# Side-chain substitutions in a minibinder against an HxlR-type protein

The target is an HTH hxlR-type domain-containing protein from the Bacteroidota/Chlorobiota group.

Target sequence: MNKYQLNGAIYYCPVDLTLSVIGGRWQGLVIWTLRNEAKRFNEIKRSLVTINDKMLSQTLKKLVGQEILNRKSYNSIPPKVEYSLSERGKELLPVFELMQNWGEENNVEHSSR

Starting minibinder, 77 residues: GLSDAEVDRLFDLLMQDDNREYFYEFMEDDYPKEYQAYLAELESGELSEDEAFKKFIRENADRVFEFLRKMRIPANQ

Modelled complex:
Amino acid sequence: MNKYQLNGAIYYCPVDLTLSVIGGRWQGLVIWTLRNEAKRFNEIKRSLVTINDKMLSQTLKKLVGQEILNRKSYNSIPPKVEYSLSERGKELLPVFELMQNWGEENNVEHSSR
Amino acid sequence: GLSDAEVDRLFDLLMQDDNREYFYEFMEDDYPKEYQAYLAELESGELSEDEAFKKFIRENADRVFEFLRKMRIPANQ
Repeated sequence: MNKYQLNGAIYYCPVDLTLSVIGGRWQGLVIWTLRNEAKRFNEIKRSLVTINDKMLSQTLKKLVGQEILNRKSYNSIPPKVEYSLSERGKELLPVFELMQNWGEENNVEHSSR
Repeated sequence: GLSDAEVDRLFDLLMQDDNREYFYEFMEDDYPKEYQAYLAELESGELSEDEAFKKFIRENADRVFEFLRKMRIPANQ
């Protein structure tokens, strides 16, 4: 039986490992909002309408710890921080494109109104 | 006003994780005049960065508590 490891956790199904990164309520959306450019904390929060500050802080910390996001602290005065996708995180973007295509094809038009 | 011990406690809380950088964004967005005054003090170089930040905390204590509530960080521990 093959073992797949990420950040001290062991997975026996690679899909399960991937879900540990993108399957939470906010993790995938944070990754997606960073697809085109680095963003500051409040810029990410504004893109994710209903996330609160604590949830965003925790989500960013998790994704940085998993090496899916880069945290860059500028040595400006005062310091500021930006988040961007790592090279590893960018490899998830084709997965999100497929998820987006499926969602567009499998929704019930006007049912959410 | 806050005691020196209370300022030190708030300083320590804000220095955890990325709380300081998030607090800067909060102040820049919601309290820009106070934030610009802080930037001017940092630029002057008359205080160390830590001293300037502790002064900023003392002068903006209600806003620090507002921020900590948004982050759900207990300030009285």

All structures and binding effects described here are computed predictions, not measurements.

## The acidic side chains of helix 2

If the starting binder is edited by E25→D, it is predicted to bind the target less strongly. In binder helix 2, E25 lies against target R40 and F41, forms a salt bridge with R40, and hydrogen-bonds to the target backbone at F41 and N42. Aspartate keeps the charge but is one methylene shorter, so it may reach these partners less comfortably. The variant cannot be placed reliably on the target, which leaves that explanation an inference. The starting design is kept.

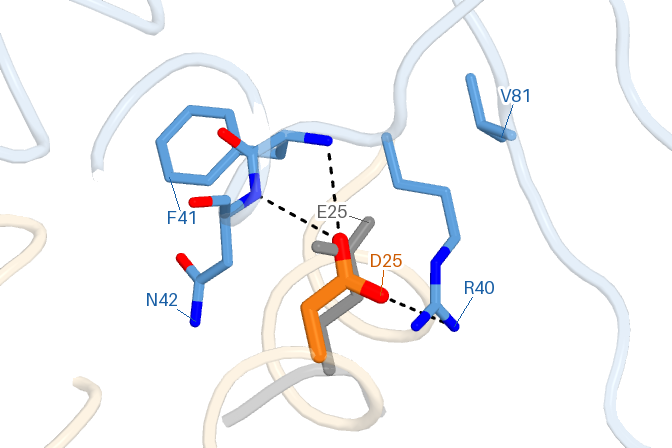
Binder E25→D, with the old side chain in gray, the new one in orange, and target R40, F41, N42 and V81 in blue. Here and below, any dashes link polar atoms that lie close in one sampled model; the text follows the consensus of the predictions, so the two can differ.

Relative to the best design so far, D29→Q probably binds far worse. Binder D29, one helical turn beyond E25, hydrogen-bonds to target N42 and pairs with the positive charge of target R46. Glutamine can still make hydrogen bonds, but it is longer and neutral. No dependable model of this complex emerges, so either the lost charge or the added length could be responsible. D29 stays.

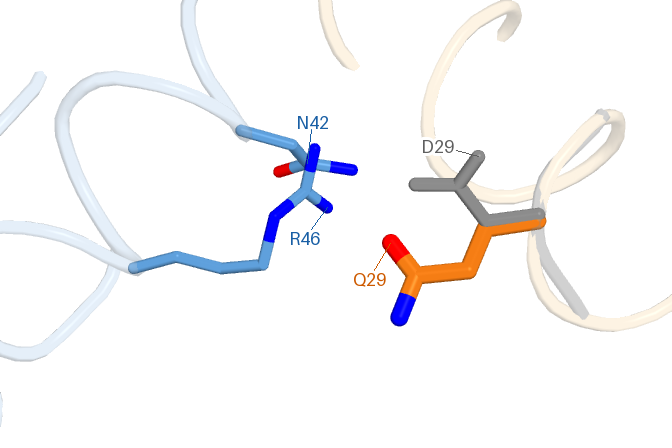
Binder D29→Q, laid onto the earlier design's pose, beside target N42 and R46.

## Facing the target's strand and K54

For the E21→F + E43→R variant, predicted affinity rises sharply relative to the best design so far. In binder helix 2, E21 rests against the target strand residues K80 and V81. Phenylalanine keeps these contacts and extends them to target P79. An aromatic ring plausibly suits the nonpolar surface offered by proline, valine and the hydrocarbon stem of lysine better than a carboxylate does.

Binder position 43, in helix 3, has no persistent target contact before or after. That makes F21 the likelier source of the gain, although the pairing prevents a firm assignment. Both substitutions are carried forward.

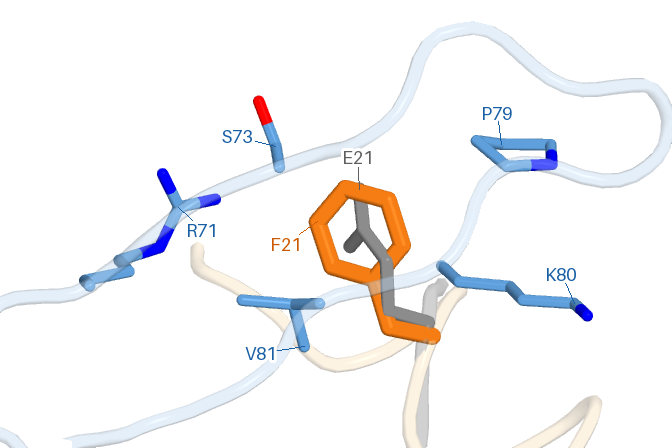
Binder E21→F among target R71, S73, P79, K80 and V81.

If the binder is next given E49→Q + R72→G, it will likely bind the target better. Position 49, in binder helix 4, makes no lasting contact with either side chain. The binder's loop residue R72 lies against target K54, whereas glycine only grazes it. Removing a positive charge from beside a lysine may relieve repulsion, but neither substitution is examined alone. Both join the best design so far.

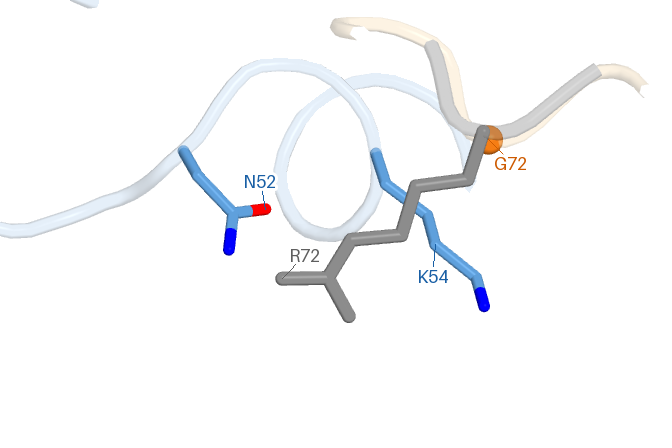
Binder R72→G near target N52 and K54.

## Around target R40, F41 and N42

The M15→Q + E25→D change seems to hurt predicted binding badly. Binder position 15, in helix 1, has no stable contact in either form. Here D25 can be modelled at the interface, where it keeps the hydrogen bonds to the backbone of target F41 and N42. It even shows a salt bridge to target R40 that E25 lacks in the current model, but it no longer packs against F41. These modest differences do not fully explain so large a drop. Neither substitution is kept.

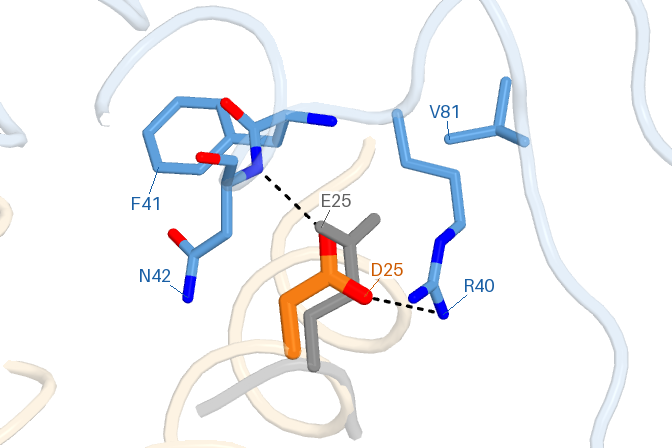
Binder E25→D, from the variant that includes M15→Q, with target R40, F41, N42 and V81.

Here Y24→D + E25→W is examined. Modelled binding is greatly diminished by it. Binder Y24 ordinarily covers target P78 and P79, and a small charged aspartate is a poor substitute for an aromatic ring against prolines. Next to it, tryptophan puts a bulky ring where E25 accepts hydrogen bonds from the target backbone. Either change could be costly, and the variant has no trustworthy bound arrangement to inspect. It is set aside.

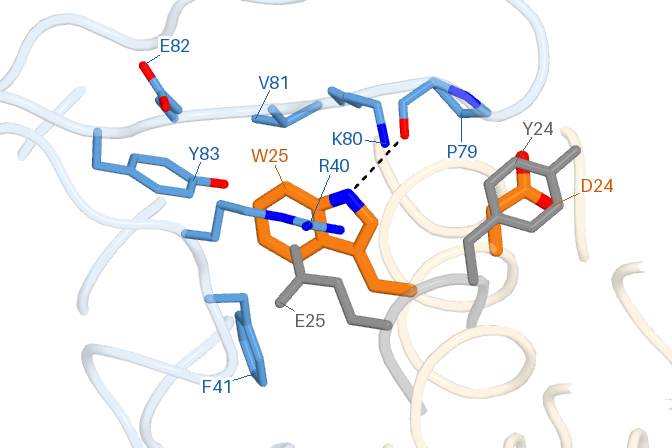
Binder Y24→D + E25→W, with target residues including R40, F41, P79, K80 and V81.

If the binder is edited by E25→D + G72→P, it is expected to bind much less strongly. The shorter acid again replaces the glutamate that reaches the backbone of target F41 and N42. Proline also restricts the binder loop at a point where flexible glycine just brushes target K54. The placement of this variant is uncertain, and because E25→D is already unfavorable alone, the result says little about proline. The best design so far is unchanged.

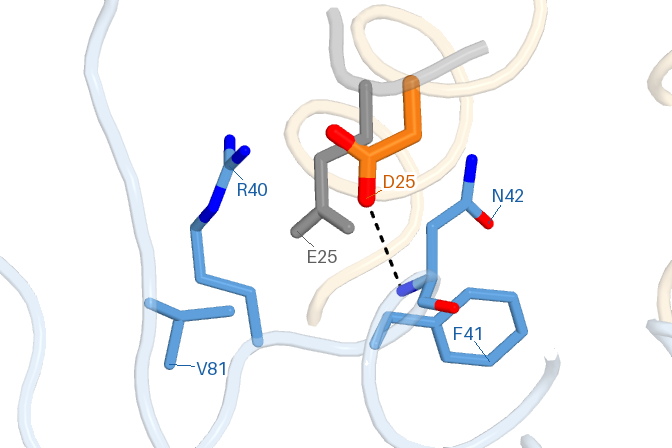
Binder E25→D, from the variant that includes G72→P, facing target R40, F41, N42 and V81.

Relative to the best design so far, E25→D + M71→T probably binds far worse. M71, in binder helix 4, leans on target D53. Threonine is shorter, and its branched side chain is less suited to a helix, so it may add to the cost of shortening E25. With no reliable model of the new contacts, its share remains unknown. Both substitutions are dropped.

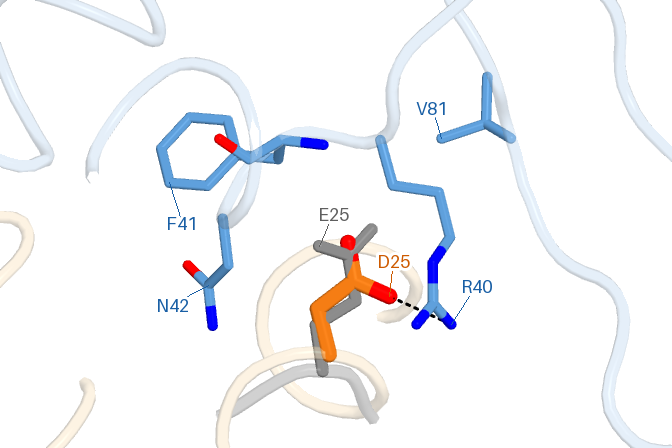
Binder E25→D, from the variant that includes M71→T, alongside target R40, F41, N42 and V81.

For the E25→H + F26→P variant, computed affinity falls steeply. Histidine lacks the carboxylate that binder E25 presents to the backbone of target F41 and N42. Binder F26 only skims target N42, but even a peripheral residue has to support the fold: proline has no backbone NH and could distort helix 2. The variant finds no convincing position on the target and is not retained.

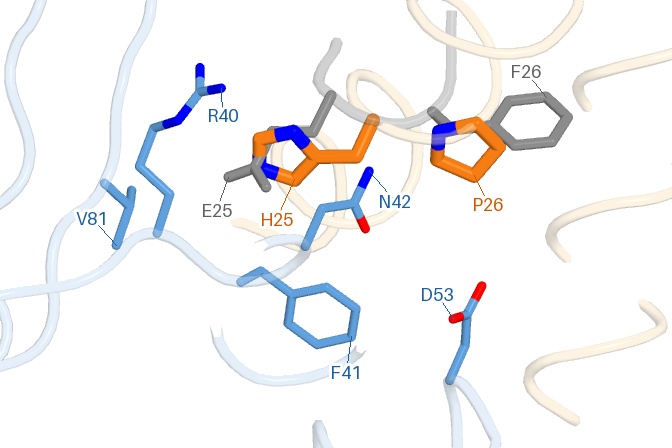
Binder E25→H + F26→P, with target R40, F41, N42, D53 and V81.

## Helix 3 and the target's proline loop

If the binder is given L39→V, it will likely bind the target better. In binder helix 3, L39 sits against target P78. The smaller valine makes only glancing contact with target I77 and P78, while neighboring binder Y38 regains the packing against P78 that it has in the starting design. One reading is that trimming position 39 lets the target loop settle against the tyrosine. A substitution can thus matter through its neighbors. V39 is carried forward.

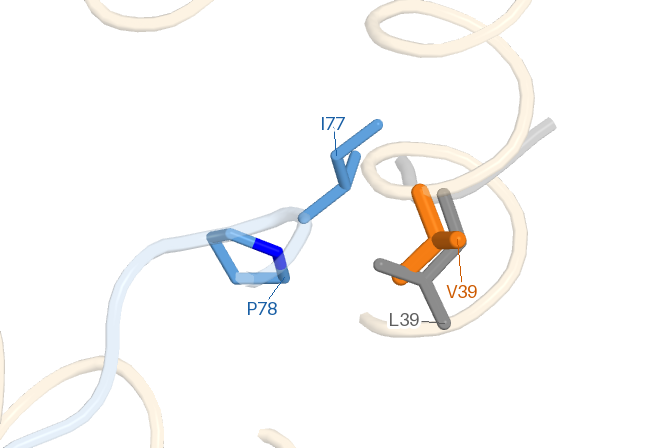
Binder L39→V next to target I77 and P78.

## Helix 2 and the contacts that flank it

The E25→W + F26→L change seems to hurt considerably in the prediction. Binder W25 lies against target R40 and N42, but the salt bridge, the backbone hydrogen bonds and the packing on target F41 are gone. L26, like F26, has only a faint contact with target N42. Elsewhere, binder E28 switches its salt bridge from target R40 to K80, and binder K70 leaves target K45 and D53. Bulk apparently cannot replace the glutamate's polar interactions, though L26 may contribute to the loss. The variant is discarded.

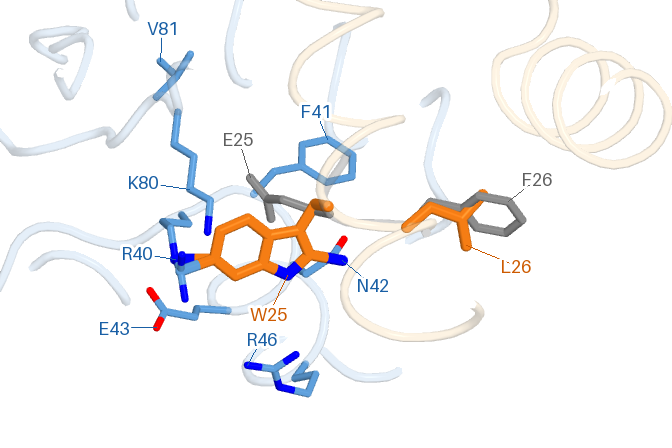
Binder E25→W + F26→L, with target residues including R40, F41, N42, R46 and K80.

Here Y38→L + K70→R is examined. Predicted binding is essentially unaffected by it. Leucine in binder helix 3 gives up the contact of Y38 with target P78. In helix 4, R70 still rests on target D53 and still holds a positive charge near target K45, but the main-chain hydrogen bond to target K54 disappears. Either the lost contacts matter little or the substitutions offset each other. The best design so far keeps Y38 and K70.

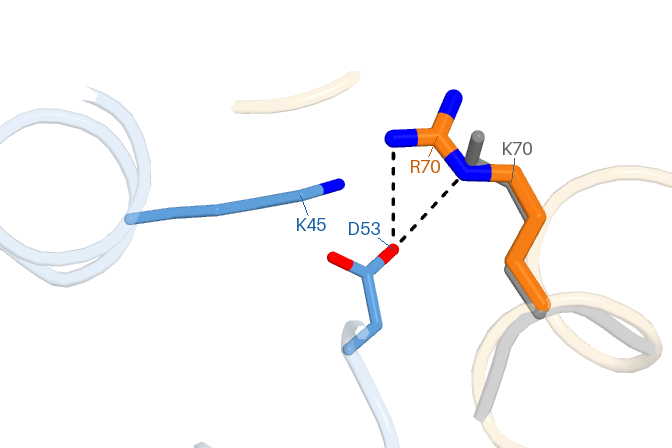
Binder K70→R near target K45 and D53.

If the binder is edited by E25→Q + K70→H, it is predicted to bind less strongly. Glutamine has the length of glutamate and preserves the hydrogen bonds to the backbone of target F41 and N42. However, the salt bridge to target R40, the packing against F41 and the hydrogen bond from the binder's own backbone to N42 are lost. H70 stays against target D53 and removes the like-charge pairing with K45. Any relief there appears insufficient, which suggests, without isolating it, that charge matters at position 25. Neither substitution is adopted.

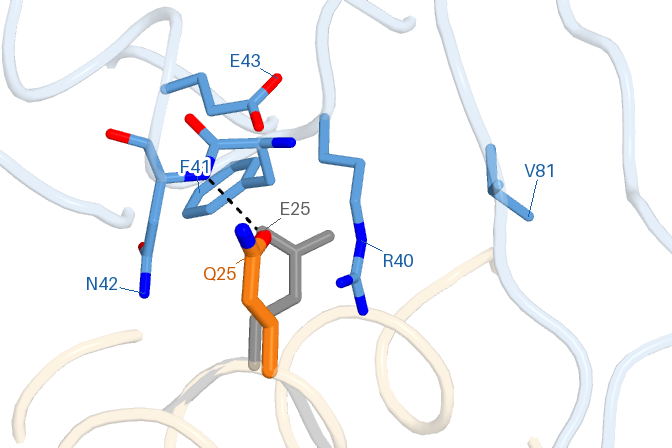
Binder E25→Q, with target R40, F41, N42, E43 and V81.

Relative to the best design so far, D17→T + E25→D probably binds far worse. The binder's loop residue D17 forms a salt bridge with target K61, and neutral threonine makes no lasting contact in its place. D25 retains the polar interactions of E25, but its packing shifts from target R40 and F41 to N42. The loss may combine a missing charge pair with a poorer fit at position 25. D17 and E25 both stay.

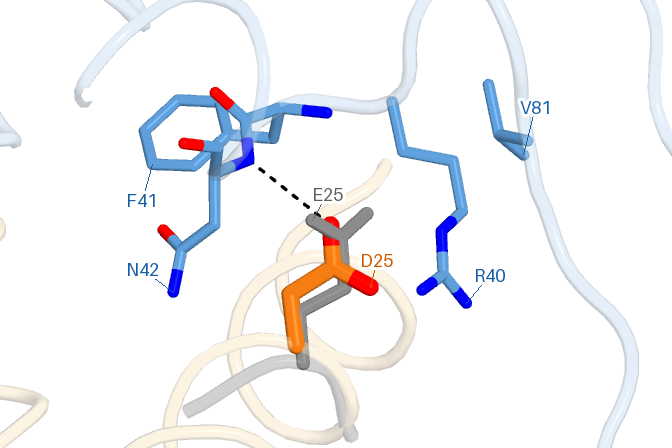
Binder E25→D, from the variant that includes D17→T, beside target R40, F41, N42 and V81.

For the E25→H + M71→H variant, expected affinity falls a long way. A mostly neutral, rigid imidazole is unlikely to reproduce the way binder E25 engages target R40 and the adjacent backbone together. The other histidine replaces the flexible methionine lying against target D53. The modelled complex is too uncertain to show what either ring does, and the variant is rejected.

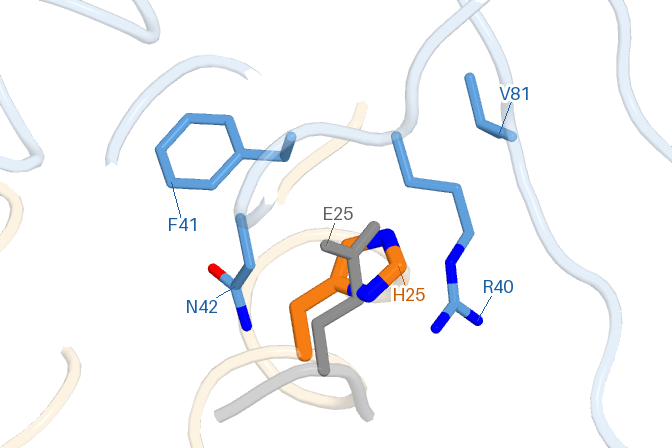
Binder E25→H facing target R40, F41, N42 and V81.

## The binder's C-terminal loop

If the binder is given A75→P, it will likely bind the target much as before. Neither alanine nor proline at this loop position makes a sustained target contact. The added rigidity is presumably tolerated because it falls outside both the helices and the interface. A75 is retained.

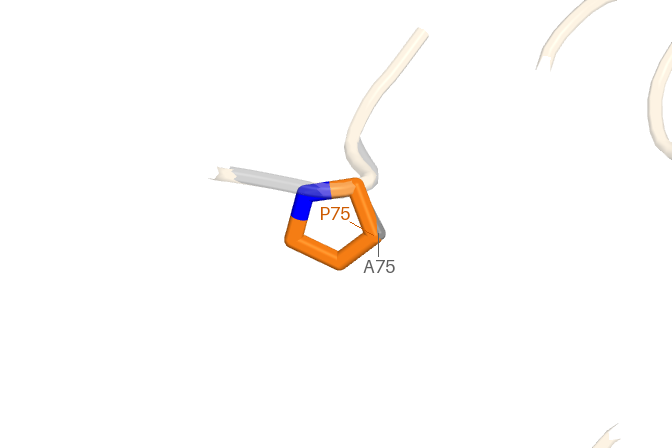
Binder A75→P, with no target residue close enough to be drawn.

## The interface as a whole

The best design overall carries E21→F + L39→V + E43→R + E49→Q + R72→G and is predicted to bind far better than the starting design. Its interface is modelled with confidence, and in this model binder R43 also lies against target I77.

Final sequence: GLSDAEVDRLFDLLMQDDNRFYFYEFMEDDYPKEYQAYVAELRSGELSQDEAFKKFIRENADRVFEFLRKMGIPANQ

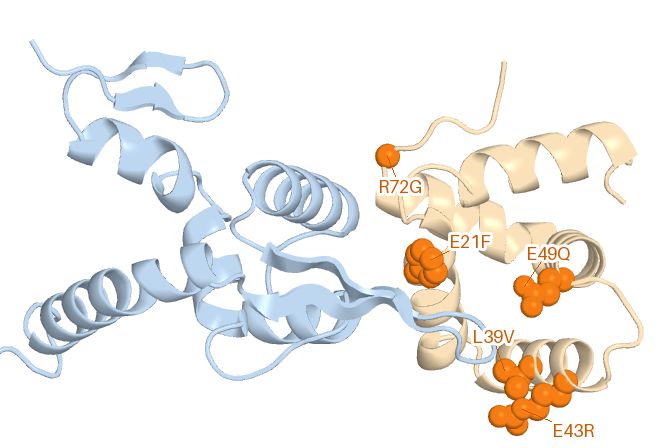
The whole final complex, with the target in pale blue, the binder in pale orange, and side chains that differ from the start as orange spheres.

The predictions favor a binder whose helix 2 presents precisely sized acids to the target's R40–R46 region. Position 25 calls for glutamate, which combines a charge for target R40, hydrogen bonds to the backbone of F41 and N42, and packing against F41. Every variant with aspartate, glutamine, histidine or tryptophan there fares worse, although only aspartate is tried alone. Position 29 favors aspartate over glutamine, facing target N42 and R46. Binder D17, D18 and E28 add salt bridges to target K61, R71 and R40, respectively, but their individual value is untested.

Around these acids, the predictions favor aromatic and nonpolar packing. Binder F21 covers target P79, K80 and V81, and binder Y22 meets target F41, S57 and Y83. Binder Y24, Y35, Y38 and L42 gather around target P78, with the smaller valine preferred to leucine at position 39. Binder K70 and M71 rest against target D53.

The changes to avoid are shortening E25, neutralizing E25 or D29, and putting a bulky ring at position 25. On the weaker evidence of paired substitutions, the predictions also discourage proline within helix 2, acids at binder positions 21 and 24, and a positive side chain at position 72 beside target K54.